# Engineering a nanobody against a viral tail protein

The target was a tail protein from a viral metagenome.

Target sequence: MIDPLEVMVVYLAAQMGSQVAGRVAAKHRFGTAWTVGQAAIVVHPDGGSPDLYAPIQQVRFELDFYGADTPEILALWGTVVALSRAVNRNQVTVSGGAALLQSFTQASGPSLLYDEEIKADFGMAFFEAIIAEEPVISNQ

Starting nanobody, numbered sequentially along the chain: EVQLVESGGGLVQAGESLRLSCAASGSISSIDSMGWYRQPPGKQREGVAAIRGQTRKIYAESVKGRFAISKANAKNTVYLQMNSLRPEDTAVYYCKVKKGFISYWGQGTQVTVSS

All structures and binding changes described here were computed predictions, not measurements.

## 1. R56F and S103K

The first mutant combined R56F in CDR2 with S103K in CDR3, and predicted binding was essentially unchanged. R56 had formed a salt bridge with target D115 and rested against E117. Phenylalanine kept contact with D115 and reached target R29, but could not pair charges. K103 gained a salt bridge and a hydrogen bond with target D46, although it lay near the positive target R60. Gains and losses may have cancelled, and the starting design remained the parent.

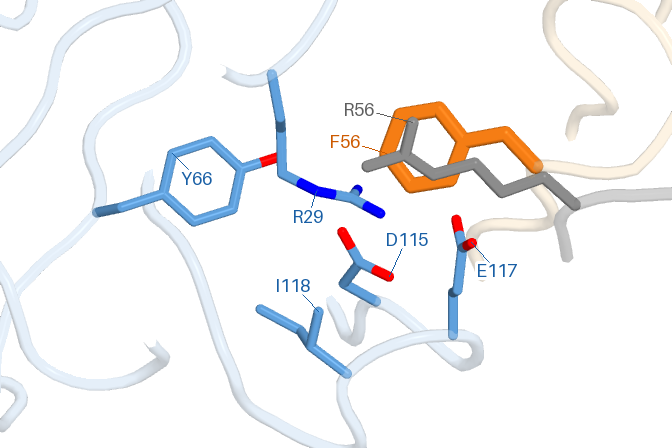
R56F near target R29, D115 and E117, with the old side chain gray, the new one orange and target residues blue. Each close-up shows one of several predicted models, with close polar atoms joined by dashes; only those that persist from model to model count as bonds in the text.

## 2. R52Y, R56T and S103A

Together, R52Y, R56T and S103A were predicted to destabilize the complex greatly. In CDR2, R52 had formed salt bridges with target E62 and D64 and a hydrogen bond with H44, while R56 had paired with target D115. The mutant could not be placed reliably, so its contacts were unknown. Removing both positive charges from an acidic surface was a plausible cause, but no single substitution could be blamed.

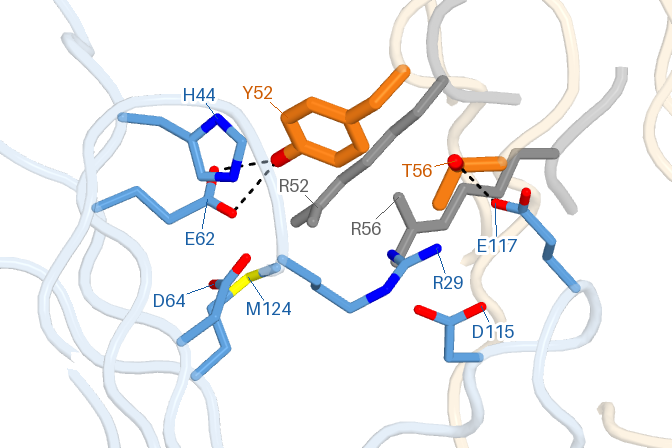
R52Y and R56T beside target H44, E62, D64, D115 and E117.

## 3. R52N, R56I and K98R

The mutant carrying R52N, R56I and K98R was a far poorer predicted binder than the parent. It lacked the same arginines and also altered K98 in CDR3, which had paired with target D46 and E62 and hydrogen-bonded to the backbone of P45. No dependable model of the complex emerged. Retaining a positive charge at position 98 was apparently insufficient in this combination.

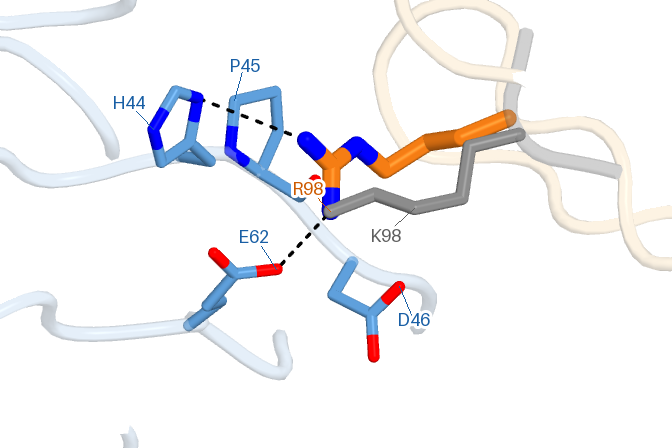
K98R with target H44, P45, D46 and E62.

## 4. Y59N, F101W and S103H

With Y59N, F101W and S103H, the modelled interaction stayed about as strong. N59 preserved the main-chain hydrogen bond to target Y114 and replaced packing against E116 with a hydrogen bond. W101 occupied much of the phenylalanine's nonpolar site, including target L5, V59 and F61, while H103 bonded to the backbone of target D46. The preserved contacts probably explained the tolerance, and the parent was retained.

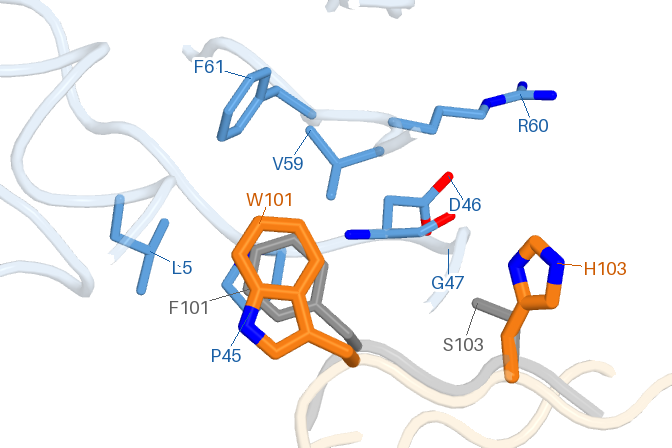
F101W and S103H among target L5, P45, D46, V59 and F61.

## 5. F101S

On its own, F101S reduced predicted binding. The CDR3 phenylalanine had lain against target P4, L5, P45, G47, P50, V59 and F61, a largely hydrophobic patch. A small, polar serine could hardly cover that surface, so lost packing was a reasonable inference, although the mutant's position on the target was too uncertain to confirm it.

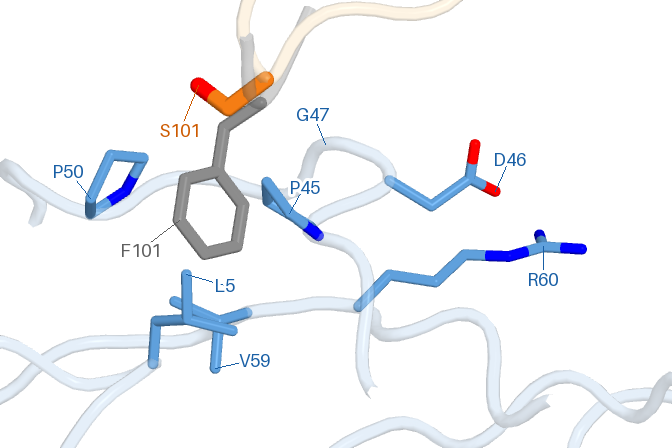
F101S near target L5, P45, G47, P50 and V59.

## 6. F101S and S103A

Pairing F101S with S103A improved predicted binding, and this mutant became the parent. S101 kept the main-chain hydrogen bond to target G47 but packed only against P45. A103 settled against target D46, which the original serine had only grazed. Elsewhere, binder R52 lost its hydrogen bond to target H44.

Comparison with mutant 5 isolated S103A as the difference between a loss and a gain when position 101 was serine. The methyl group may have helped seat the altered loop. The same alanine had not rescued mutant 2, so its value could not be assumed in other backgrounds.

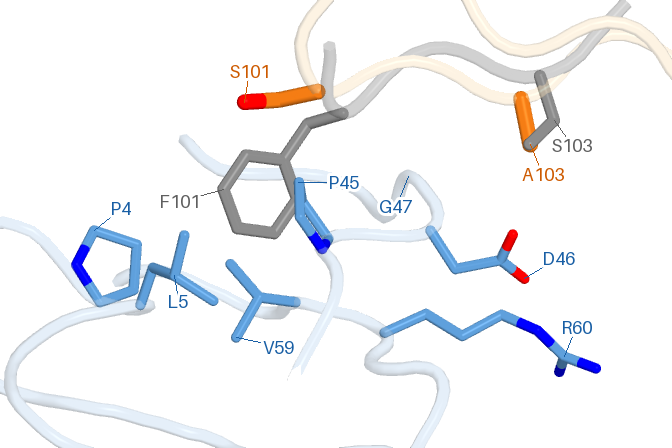
F101S and S103A with target L5, P45, D46 and G47.

## 7. I102L

The substitution I102L was predicted to stabilize the complex and was carried forward. Both isoleucine and leucine made only marginal contact with target G47, so the contacts did not explain the gain. Leucine branches farther from the backbone than isoleucine and may have suited the conformation of CDR3 better.

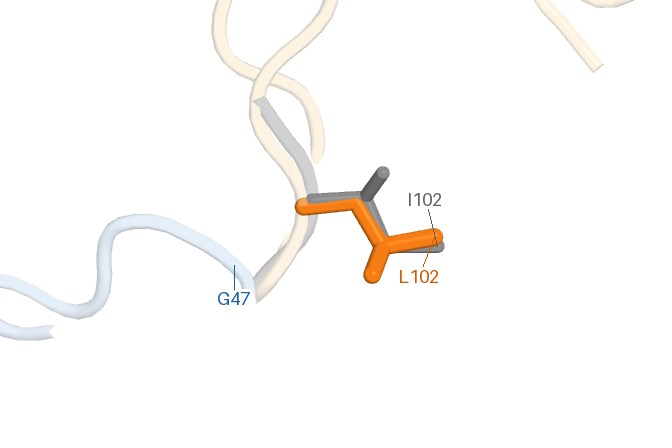
I102L beside target G47.

## 8. R52Y

Introducing R52Y alone made the modelled interaction much weaker. The arginine's salt bridges to target E62 and D64 gave way to a tyrosine hydrogen bond with E62. Binder Y37, in the framework, also lost its packing against target M124 and F126, and binder R56 came close to the like-charged target R29. In this parent, a neutral ring seemed both to sacrifice charge pairing and to disturb neighboring contacts.

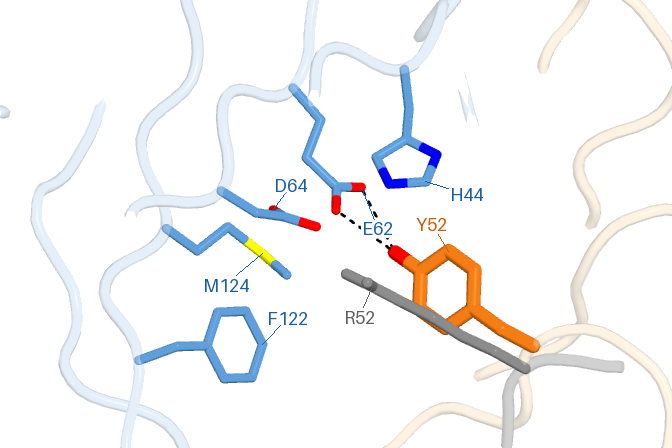
R52Y near target H44, E62, D64 and M124.

## 9. I28T

The CDR1 substitution I28T left predicted binding about the same and was not retained. Neither side chain made a persistent contact with the target, which fitted the indifference to added polarity. In CDR3, L102 gained packing against target P50 while S101 lost it against target P45, with no evident net effect.

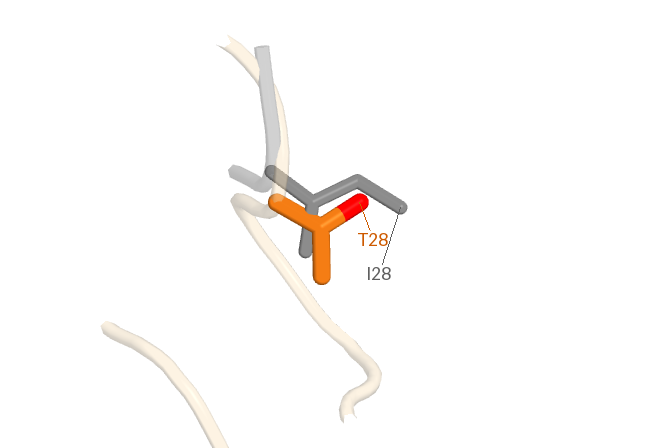
I28T, with no target residue close enough to be drawn.

## 10. R52Y, R56T and K98E

Combining R52Y, R56T and K98E gave a far better predicted binder, which became the parent. In place of the arginine's salt bridges, Y52 hydrogen-bonded to both target E62 and D64 and packed against H44 and D64. T56 exchanged the salt bridge with target D115 for a hydrogen bond to E117. E98 gave up the lysine's bridges to target D46 and E62 but bonded to H44 and lay against H44 and P45, despite the nearby negative charge of E62. Elsewhere, binder D32 gained a salt bridge with target K27, and binder Y37 a hydrogen bond with target E62.

Tyrosine at position 52 had fared badly in mutants 2 and 8, both of which retained K98. Glutamate at 98 may therefore have allowed a new polar network to form around target H44 and E62. However, K98E was never tested alone, so the gain belonged to the combination.

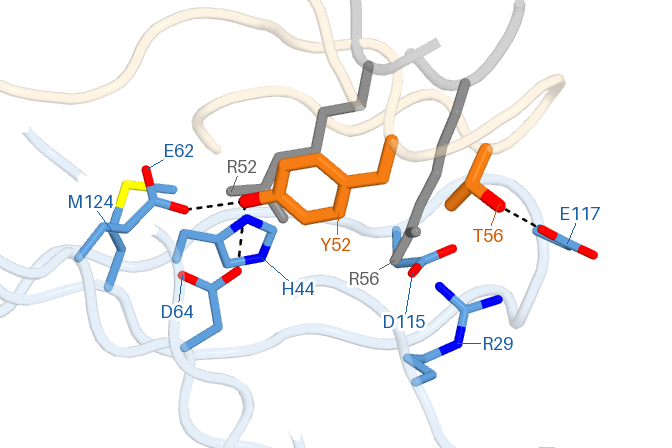
R52Y and R56T with target H44, E62, D64, D115 and E117.

## 11. I58V and Y59D

Predicted binding fell sharply with I58V and Y59D. V58 still touched target D115 and F122, and D59 kept the main-chain bond to target Y114. However, a ring that had rested on target E116 was now a carboxylate beside that acidic residue, and binder Y37 and Y52 each lost some packing. Charge repulsion was a likely contributor, consistent with the tolerance of neutral N59 in mutant 4, although the shorter valine could also have mattered.

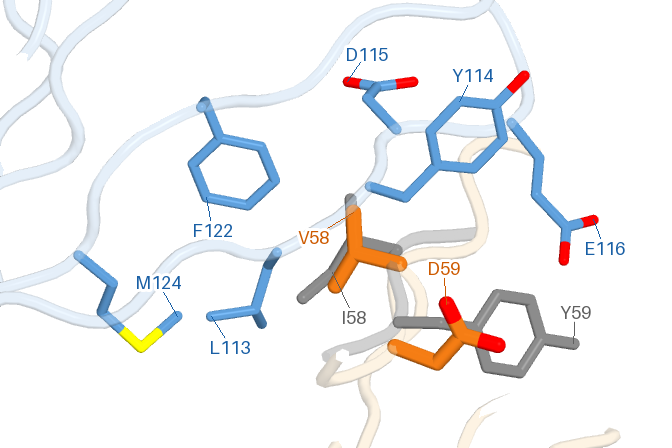
I58V and Y59D alongside target Y114, D115, E116 and F122.

## 12. S101L

The single substitution S101L was predicted to destabilize the complex severely. In this parent, S101 hydrogen-bonded to target D3 and touched L5. Leucine could not supply that side-chain bond, and the mutant had no well-defined binding geometry. Size alone was an incomplete explanation, because phenylalanine and tryptophan had been accommodated in the starting background. The remodelled loop may have come to depend on a small polar residue here.

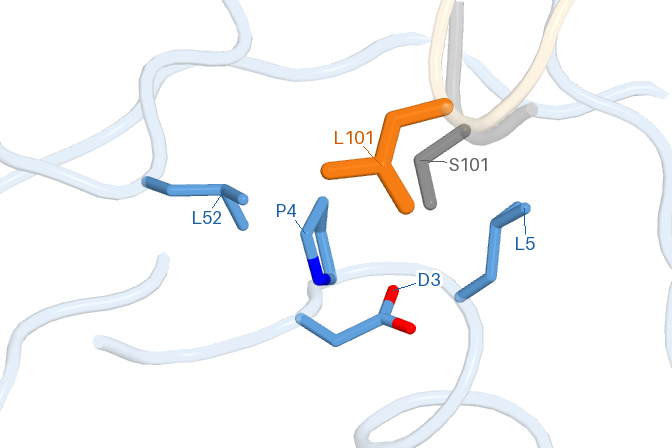
S101L near target D3, P4, L5 and L52.

## 13. D32P, Y59N and S101D

The modelled interaction became much weaker with D32P, Y59N and S101D. The mutant's placement was unreliable, leaving only the parent's contacts as a guide. Proline removed the charge that had paired with target K27, asparagine removed the ring lying against target E116, and aspartate put a negative charge where serine had bonded to target D3. Since N59 had been tolerated earlier, the other two substitutions were the likelier causes, though neither was isolated.

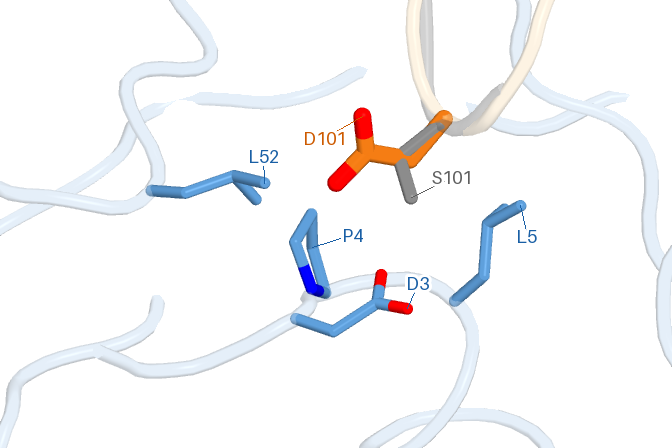
S101D near target D3, P4 and L5, with the mutant laid onto the parent's pose.

## 14. T56E, K96M and E98F

The mutant bearing T56E, K96M and E98F was a much poorer predicted binder. In the parent, K96 had formed salt bridges with target D46 and E62, while T56 and E98 had hydrogen-bonded to target E117 and H44, respectively. No trustworthy arrangement was found for the mutant. Methionine and phenylalanine probably dismantled the polar network, and E56 may have been repelled by target E117, but these effects could not be separated.

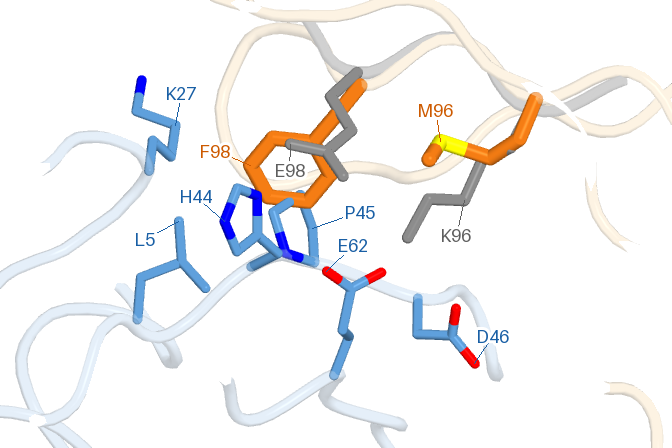
E98F and K96M near target H44, P45, D46 and E62, with the mutant superimposed on the parent's pose.

## 15. G100D

In CDR3, G100D greatly reduced predicted binding. The glycine backbone had hydrogen-bonded to target K27. Aspartate formed no salt bridge with that lysine and held no lasting target contact at all, while neighboring S101 lost its bond to target D3. Glycine can adopt backbone angles that are unfavorable for other residues, and the loop may have needed that freedom.

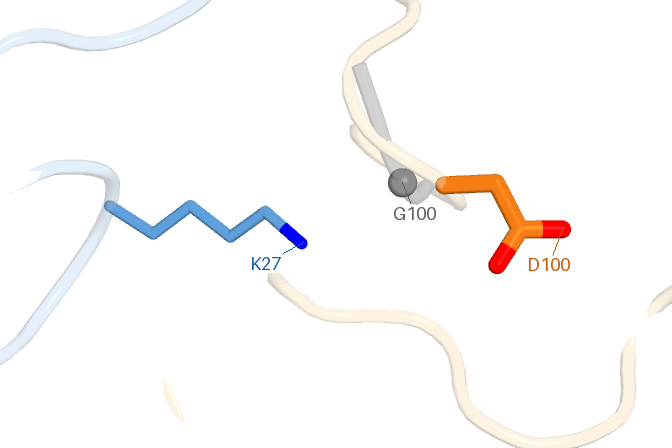
G100D beside target K27.

## 16. G100E and A103M

Together, G100E and A103M were predicted to destabilize the complex substantially. The parent's G100 had bonded to target K27, and its A103 had fitted against target P45 and D46. The new contacts could not be assigned with confidence. Replacing glycine with an acidic residue may have been enough, as in mutant 15, although the longer methionine could also have crowded the interface.

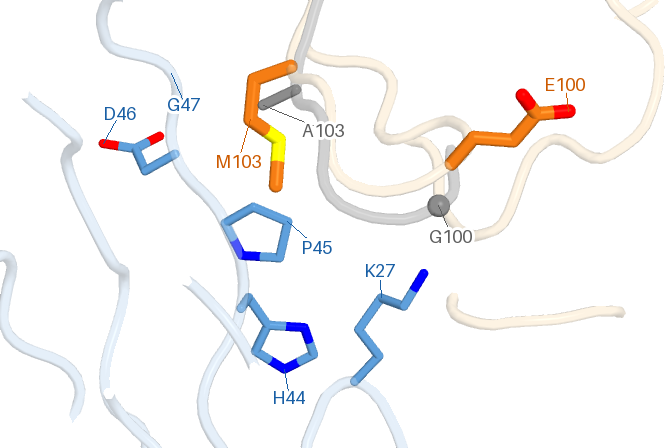
A103M and G100E with target K27, H44, P45 and D46.

## What the target favors in a binder

The best design overall was mutant 10, a far better predicted binder than the starting nanobody, with a confidently modelled interface. It carried R52Y, R56T, K98E, F101S, I102L and S103A.

Final sequence: EVQLVESGGGLVQAGESLRLSCAASGSISSIDSMGWYRQPPGKQREGVAAIYGQTTKIYAESVKGRFAISKANAKNTVYLQMNSLRPEDTAVYYCKVEKGSLAYWGQGTQVTVSS

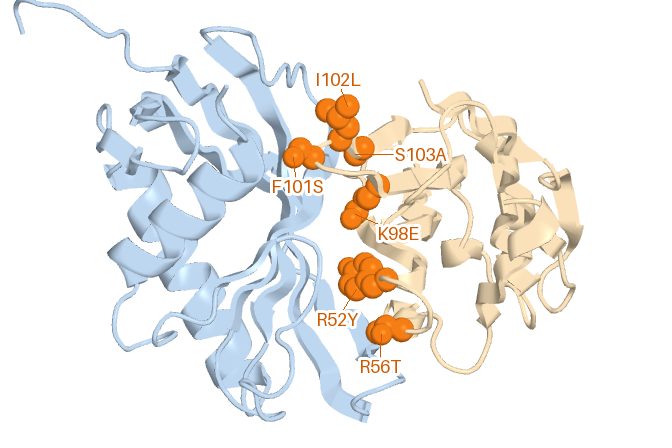
The whole final complex, with the target pale blue, the binder pale orange and side chains that differ from the start as orange spheres.

The predictions favored a polar network around target H44, D46, E62 and D64. The binder supplied a hydrogen-bonding ring at position 52, a positive side chain at 96 and glutamate at 98, supported by framework Y37. Y52 was favored only when accompanied by both E98 and the short, polar T56. Alongside this network, binder K57, Y59 and E61 made main-chain hydrogen bonds with target E116, Y114 and L112, and binder I58 added nonpolar packing against target F122.

In CDR3, the predictions favored glycine at 100, a small hydrogen-bond donor at 101, leucine at 102 and compact alanine at 103. In CDR1, acidic D32 complemented target K27. Mutants were disfavored when they placed acidic residues at binder positions 56, 59, 100 or 101, returned a hydrophobic side chain to 101, or made 96 and 98 nonpolar, although several of these substitutions were seen only in combination. Despite the acidity of the site, the predictions preferred a mutually compatible set of hydrogen bonds and salt bridges to simply keeping more positive charge.